Q: What is the target, and where does the binder sit on it?

A: It is an ArsR family transcriptional regulator from a Desulfurococcaceae archaeon. The binder, a nanobody, is modelled against a mostly helical surface that mixes hydrophobic and charged side chains and extends into a loop near the C-terminus.

Q: Here is the target sequence: MSTSKSEDSNVMSIVSKLIRVLQDSVKVEVIMTLVNEDMASFRLLSRRLRVNHKKLKSNLKPLLSCGIIEEVQIKVADGRVYRAYRLRDEAKRVLQKLLEEPAP

And here is the starting nanobody: QVQLVESGGALVQPGGSLRLSCAASGFTLTNGYLRWYRQAPGKEREWVAGMLSALGVTSYEDSVKGRFTISRDDARNTVYLQMNSLKPEDTAVYYCNVLRRNEYWGQGTQVTVSS

Structure prediction before any mutation:
């Protein structure tokens, strides 16, 4: 079921979620890191934001649950697999517009 | 060309207040992610406050929450940091930062909180 009304509701839902999560100091910096990066590993986020693994995990969980970010698995040449995170496409598009568009 | 220029840094006593300004030229502050950072002597630069211009959503580092306020004046194309209840540990060079497609930095303004 896909209509322009459904897409508008989904965009507004994403905006509402961003308003809430961008008020949190760790979550906002996760999101702003990911808008600049195609994706980031857990280790890179922990190092960049200077948060321990427990604090980072607790902040990623709500972002995953509400659909702002997604977890991806990256397989490197030696066969190891590690977890990485990226903004979901719709959330990234909404956020990029908010960064480029004038304030009302 | 894009420029961010901070001003308003001063020497103040503990408990005092100060308002920092960051004037932008070459683009408007009506969009982007507006930030204040600070760097104390011998420490790394740390994030202090941010505002997503399009939505007016603000966020603060825990140690400044309730004391500092980020705001924007569109007519002056300026972002502010109102700092109240200042403490010696707020002593630092404060930097303005704007994230859009690119990231832009000012050159900083010194704030010193001392008796």
């Amino acid at each position: 079921m896909s209509t322009s009304k459904s897409e508008d509701s989904n965009v507004m839902s994403i905006v509402s979620k961003l308003i809430r999560v961008l008020q949190d100091s760790v979550k906002v910096e996760v999101i702003m890191t990911l808008v600049n990066e195609d994706m980031a590993s857990f280790r890179l986020l922990s190092r960049r934001l200077r948060v321990n693994h427990k604090k980072l995990k607790s902040n990623l969980k709500p972002l995953l649950s509400c659909g702002i970010i997604e977890e991806v698995q990256i397989k490197v040449a030696d066969g190891r697999v590690y977890r990485a995170y990226r903004l979901r496409d719709e959330a990234k598009r909404v956020l990029q517009k908010l960064l480029e568009e004038p304030a009302p | 060309q894009v420029q961010l220029v901070e001003s308003g840094g001063a020497l103040v006593q503990p408990g005092g207040s100060l308002r920092l300004s960051c004037a932008a030229s070459g683009f408007t502050l009506t969009n982007g992610y507006l930030r204040w950072y600070r760097q104390a002597p011998g420490k790394e630069r740390e994030w202090v406050a941010g505002m997503l211009s399009a939505l007016g959503v603000t966020s603060y580092e825990d140690s400044v929450k309730g004391r500092f306020t980020i705001s924007r004046d569109d007519a002056r194309n300026t972002v502010y940091l109102q700092m109240n209840s200042l403490k010696p540990e707020d002593t630092a060079v404060y930097y303005c930062n704007v994230l859009r497609r690119n990231e832009y930095w000012g050159q900083g303004t010194q704030v010193t909180v001392s008796s």

How do they fit together?

A: Every structure and effect here comes from comparing computer predictions of the interface, with nothing measured. Numbering runs sequentially along each chain, not by an antibody scheme.

In CDR1, Asn31 and Gly32 hydrogen-bond to the target's backbone, Tyr33 rests on target Val28 and Met32, and Arg35 forms a salt bridge with target Glu29. CDR2 covers a patch including target Ile19, Leu22 and Leu98, while Leu99 of CDR3 meets target Met32. From the framework, Trp47 lies against target Ser25 and Glu29, and Glu44 pairs with target Arg50.

Q: The first round swaps in Y33H and V57I. What happens?

A: Predicted binding is about the same, so the starting design remains the incumbent, the best so far. Binder His33 keeps target Met32 but loses Val28, and Ile57 covers target Ile19, Leu22 and Gln23 just as valine does. Elsewhere, binder Asp62 gains a salt bridge with target Lys55.

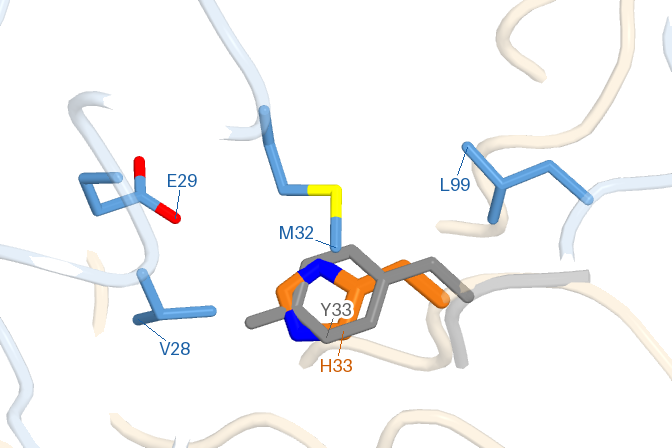
Y33H is shown with the old side chain in gray, the new one in orange, and target Val28, Glu29, Met32 and Leu99 in blue. Here and below, any dashes link polar atoms that lie close in one sampled model; some don't hold up in repeat predictions, and the text doesn't count them.

Q: What about Y33F with L99V?

A: The modelled interaction gets much weaker, with no reliable placement of the nanobody. Both original residues touch target Met32. Removing the tyrosine's hydroxyl or shortening the leucine could disturb that region, but their effects cannot be separated.

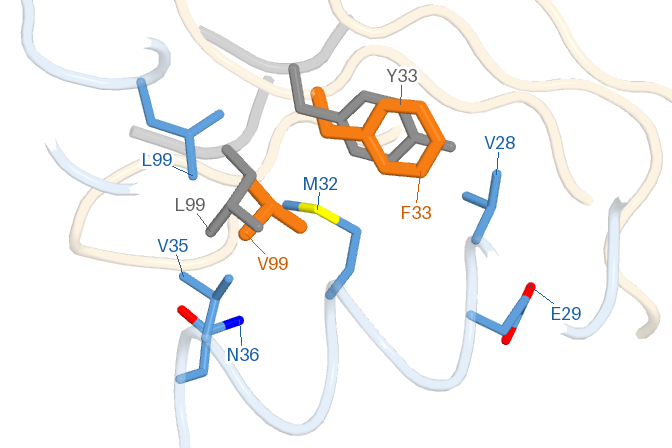
Y33F and L99V appear with target Val28, Glu29, Met32 and Asn36.

Q: How do T30V and R35N fare?

A: They are predicted to destabilize the complex greatly, leaving its arrangement uncertain. Binder Thr30 only grazes target Glu101 and Pro102, whereas Arg35 pairs with target Glu29. A short, neutral asparagine cannot make that salt bridge, so it seems the likelier cause.

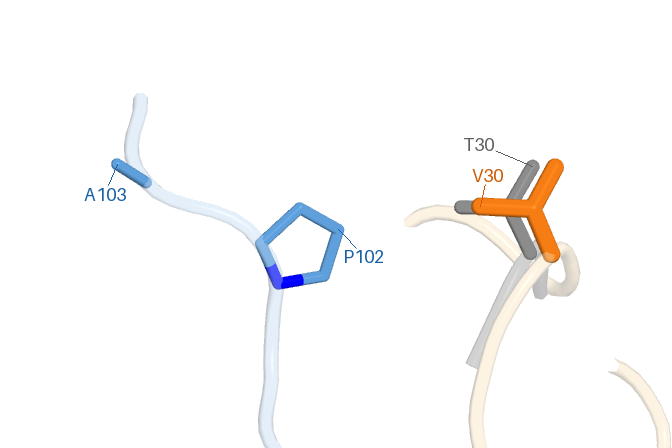
T30V is shown beside target Pro102 and Ala103.

Q: And Y33P together with L55N?

A: This is a far poorer predicted binder, without a dependable pose. Proline removes the ring lying on target Val28 and Met32 and constrains the backbone. Asparagine puts a polar group where binder Leu55 meets hydrophobic target Val15, Ile19 and Leu98. Either could be costly.

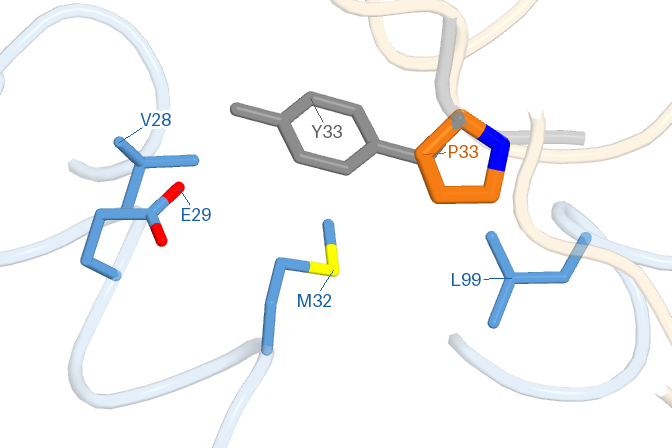
Y33P, with the variant laid onto the earlier design's pose, is shown near target Val28, Glu29 and Met32.

Q: What comes of T30P and S53H?

A: The modelled interaction is essentially unchanged, and the incumbent stays. Binder Pro30 only brushes target Glu101, and position 53 makes no lasting contact with either side chain. Elsewhere, binder Arg100 gains hydrogen bonding to target Asn36 and Leu55 reaches target Leu18, while Asn31 loses packing against target Glu100 and Glu101 and Glu44 loses its salt bridge. These shifts may cancel.

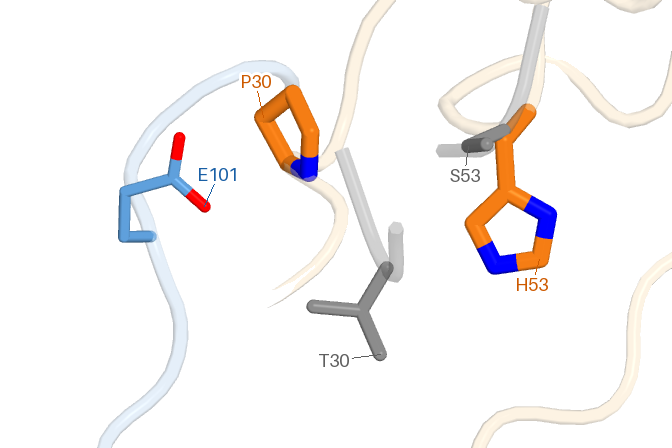
T30P and S53H are shown with target Glu101, the old binder laid onto the new pose.

Q: What does N31D do alongside Y33F?

A: The variant is predicted to bind much more weakly and finds no clear position. Binder Asn31 sits against target Glu100 and Glu101, so a negative aspartate there may be repelled. The missing hydroxyl at position 33 could also contribute.

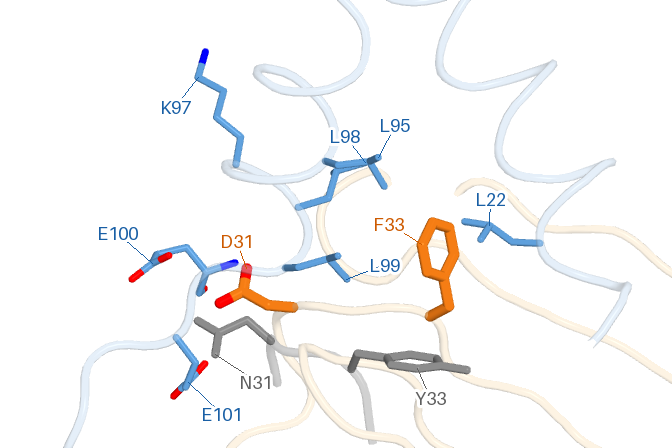
N31D and Y33F appear with target residues including Leu98, Leu99, Glu100 and Glu101.

Q: The next round pairs T30I with S59M. What is the result?

A: The modelled interaction weakens sharply, and no trustworthy pose emerges. The binder's small Ser59 lies against target Gln23, where methionine may be too long. Thr30 is peripheral, though its replacement cannot be cleared of blame.

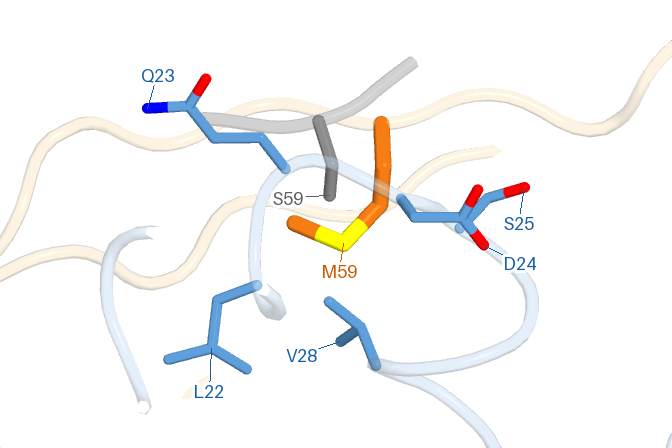
S59M is shown near target Leu22, Gln23, Asp24 and Ser25.

Q: How about T30S and L55V?

A: That design is a poorer predicted binder. Its Ser30 makes no consistent contact, and Val55 only skims target Leu98, giving up leucine's contacts with target Val15 and Ile19. Valine is still hydrophobic, so the likely problem is reach.

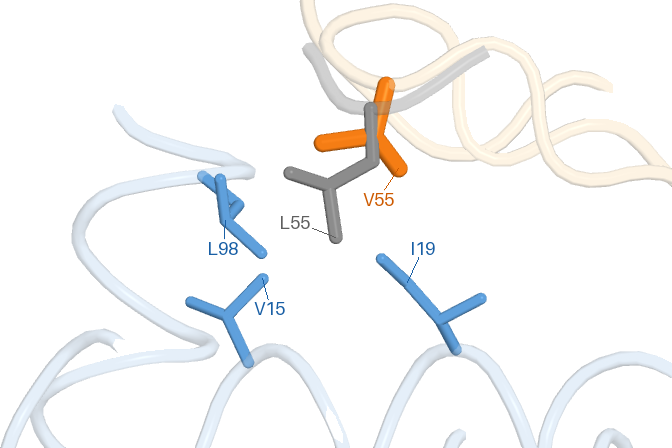
L55V is drawn with target Val15, Ile19 and Leu98.

Q: What follows from Y33A and R100A?

A: The pair is predicted to destabilize the complex severely, with no settled binding mode. Alanine cannot cover target Val28 and Met32 as the tyrosine ring does. Binder Arg100 touches the target only lightly, but its positive charge may suit nearby target Glu100.

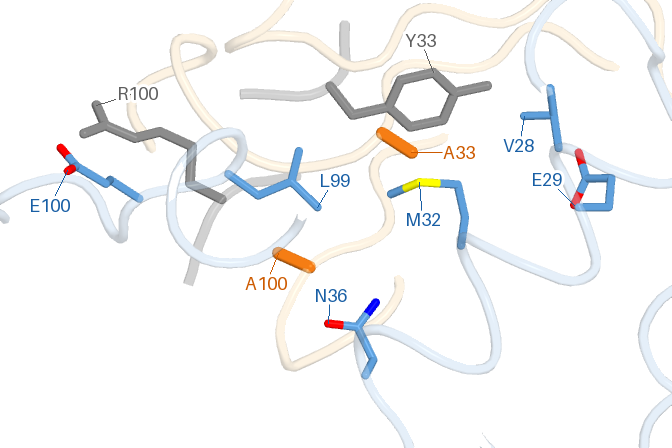
Y33A and R100A appear with target Val28, Met32, Leu99 and Glu100.

Q: And S53P with R101Y?

A: Predicted binding is far weaker, and the pose is unreliable. The old contacts explain little, since binder Ser53 has no regular partner and Arg101 just brushes target Glu100. Proline might distort CDR2, or the lost charge might matter.

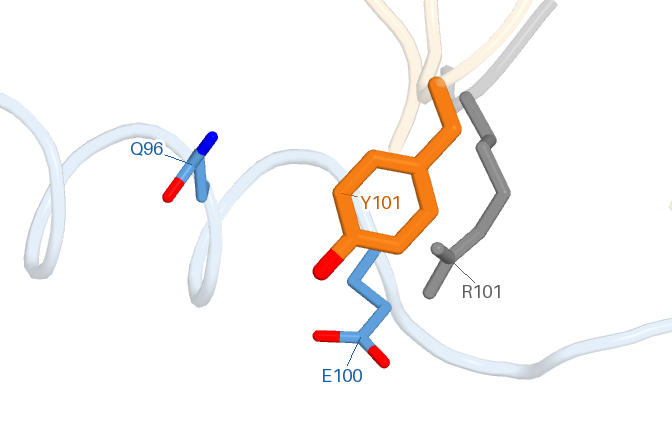
R101Y is shown with target Gln96 and Glu100.

Q: What happens when Y33F comes with S53M?

A: The result is a much poorer predicted binder that cannot be placed with confidence. Of the two original residues, only Tyr33 steadily contacts the target. Every round containing Y33F fares badly, which suggests a role for the hydroxyl, and the tolerated histidine also has a polar ring. Still, Y33F never appears alone.

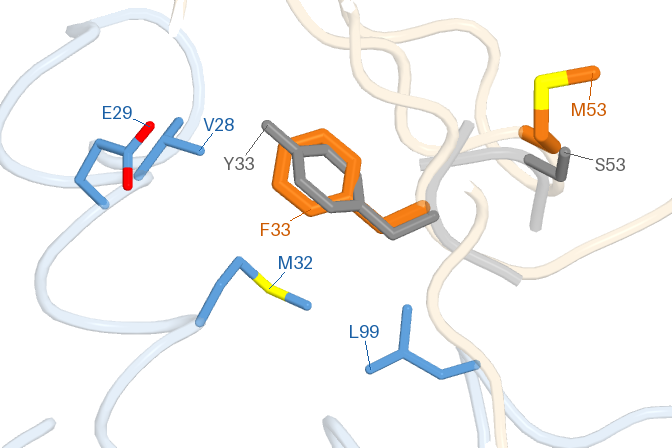
Y33F and S53M are drawn with target Val28, Glu29, Met32 and Leu99.

Q: What do N31Y and L52I do?

A: The modelled interaction gets stronger, and this design becomes the incumbent. Binder Tyr31 gives up asparagine's hydrogen bond to the backbone of target Glu100 but still lies along Glu100, Glu101 and Pro102. Binder Ile52 keeps target Leu98 and adds Leu22 and Met32, so its branching may fit that hydrophobic patch better. Binder Tyr33 also gains target Glu29, while binder Leu99 eases off target Met32. Neither swap can take sole credit.

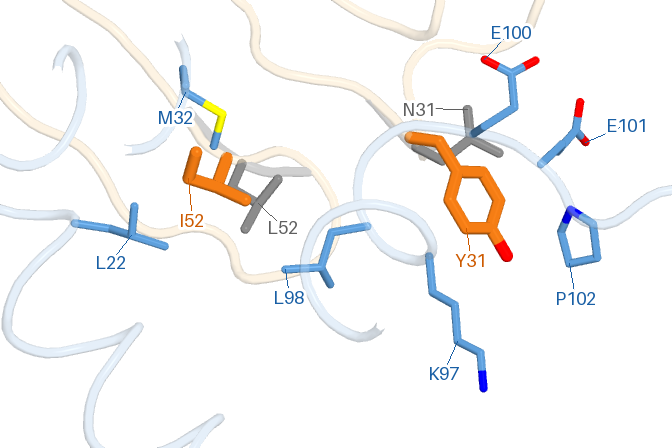
N31Y and L52I appear with target Leu22, Met32, Leu98, Glu100, Glu101 and Pro102.

Q: Starting from that incumbent, what about I52T and A54I?

A: The nanobody is predicted to bind far more weakly, with no convincing pose. Threonine brings a hydroxyl to a position surrounded by target Leu22, Met32 and Leu98, probably a poor match. Isoleucine may also be too bulky where binder Ala54 just grazes target Leu98.

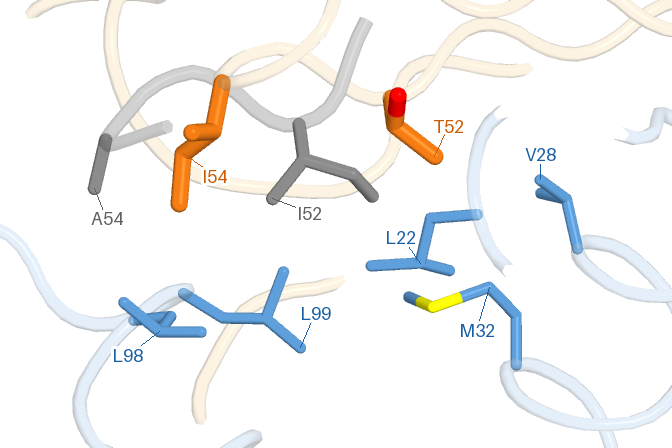
I52T and A54I are shown with target Leu22, Val28, Met32 and Leu98.

Q: How do Y31N and R100G turn out?

A: They make a much poorer predicted binder. Its Asn31 recovers the hydrogen bond to the backbone of target Glu100 but lacks tyrosine's packing against Glu101 and Pro102. Glycine removes the salt bridge that the incumbent's Arg100 makes with target Glu101. Binder Tyr33 also loses its packing against target Glu29, although Phe27 reaches target Glu101 and Trp47 reaches target Val28. A looser hold on the acidic loop is a plausible cause.

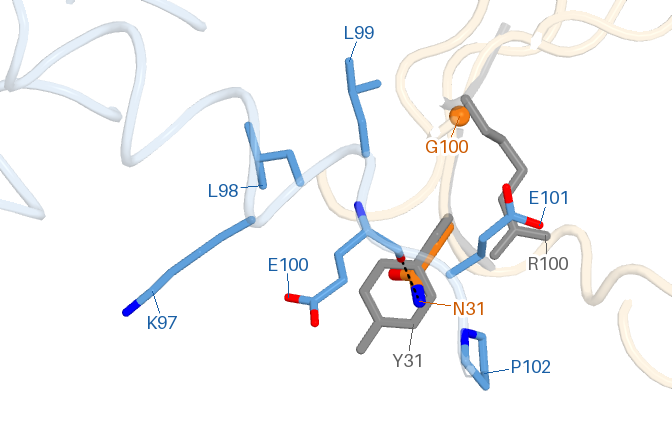
Y31N and R100G are drawn with the target stretch from Lys97 to Pro102.

Q: What about S59A with R101N?

A: The modelled interaction gets far weaker. Binder Ala59 still meets target Gln23, but Asn101 lacks the hydrogen bond from arginine's backbone to target Glu100 and only skims target Asn36 and Leu99. Binder Leu99 regains target Met32 as Tyr33 loses its packing against target Glu29. The contacts point more toward R101N, without proving it.

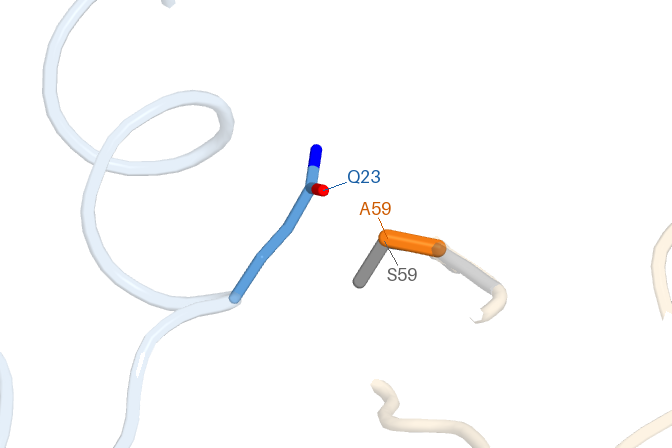
S59A is shown beside target Gln23, the old binder laid onto the new pose.

Q: And Y33N with L99F?

A: These swaps are predicted to destabilize the complex greatly, and its geometry becomes uncertain. The incumbent's Tyr33 covers target Val28, Glu29 and Met32 and hydrogen-bonds to Glu29. Asparagine is polar but probably too short to do both jobs. Phenylalanine might also crowd the spot where binder Leu99 lightly meets target Met32 and Asn36.

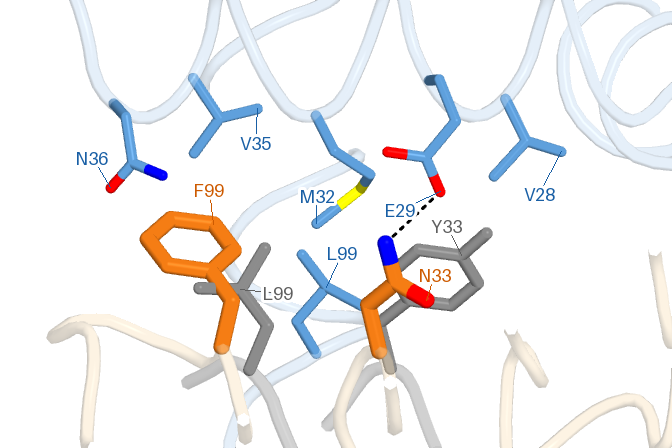
Y33N and L99F appear with target Val28, Glu29, Met32 and Asn36.

Q: What is the effect of Y31L and I52V?

A: This variant is predicted to bind more tightly and takes over as incumbent. Binder Leu31 keeps target Glu101 and trades Glu100 and Pro102 for Leu98, a natural partner for a hydrophobic side chain. The smaller Val52 only brushes target Leu22, Met32 and Leu98. Meanwhile, binder Arg100 hydrogen-bonds to the backbone of target Leu99, and Arg101 gains a salt bridge with target Glu100. The smaller residues may let CDR3 settle better against the loop, though their separate roles are unknown.

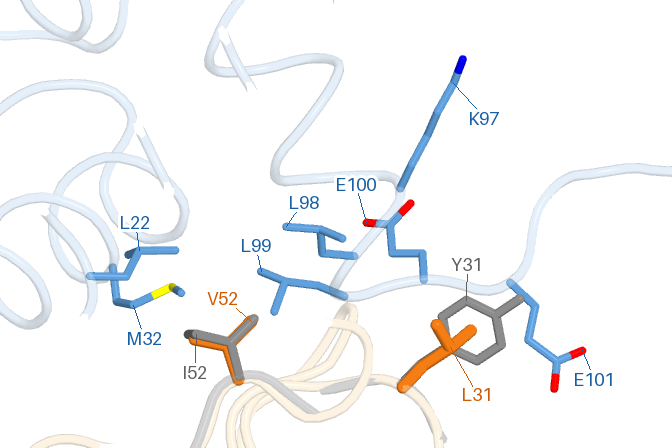
Y31L and I52V are shown with target Leu22, Met32, Leu98, Glu100 and Glu101.

Q: Which design is best overall?

A: That incumbent is, and it is a far better predicted binder than the start, from which it differs only by N31L and L52V. Its sequence is: QVQLVESGGALVQPGGSLRLSCAASGFTLTLGYLRWYRQAPGKEREWVAGMVSALGVTSYEDSVKGRFTISRDDARNTVYLQMNSLKPEDTAVYYCNVLRRNEYWGQGTQVTVSS

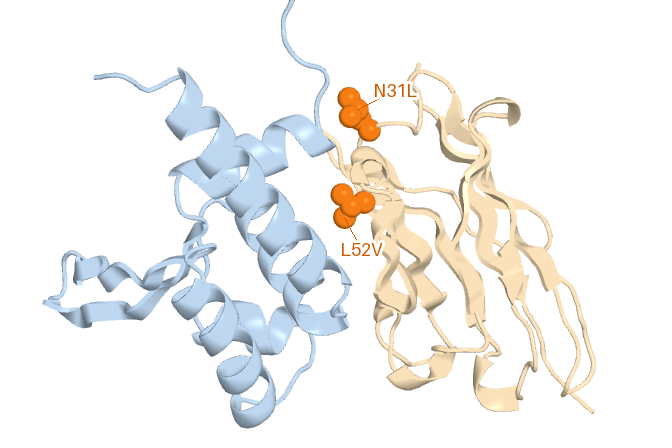
The whole final complex shows the target in pale blue and the binder in pale orange, with the changed side chains, Leu31 and Val52, as orange spheres.

Q: So what does this target want from a binder?

A: The swaps all come in pairs, so single-position preferences are inferences. On the helices, the predictions favor a polar ring at binder position 33, with tyrosine covering target Val28 and Met32 and joining Arg35 and Trp47 around target Glu29. They favor hydrophobic CDR2 side chains against target Ile19, Leu22 and Leu98: leucine's reach at 55, and valine or isoleucine at 52 and 57. A small Ser59 suits target Gln23.

Near the acidic loop, they favor binder Leu31 against target Leu98, a backbone hydrogen bond from Gly32, and arginines at binder positions 100 and 101. Framework Glu44 and Asp62 add salt bridges to target Arg50 and Lys55.

The predictions disfavor designs that strip the ring or its polarity from binder position 33, remove the arginines at 35, 100 or 101, put a negative charge at 31, make 52 or 55 polar, or add bulk at 54 or 59.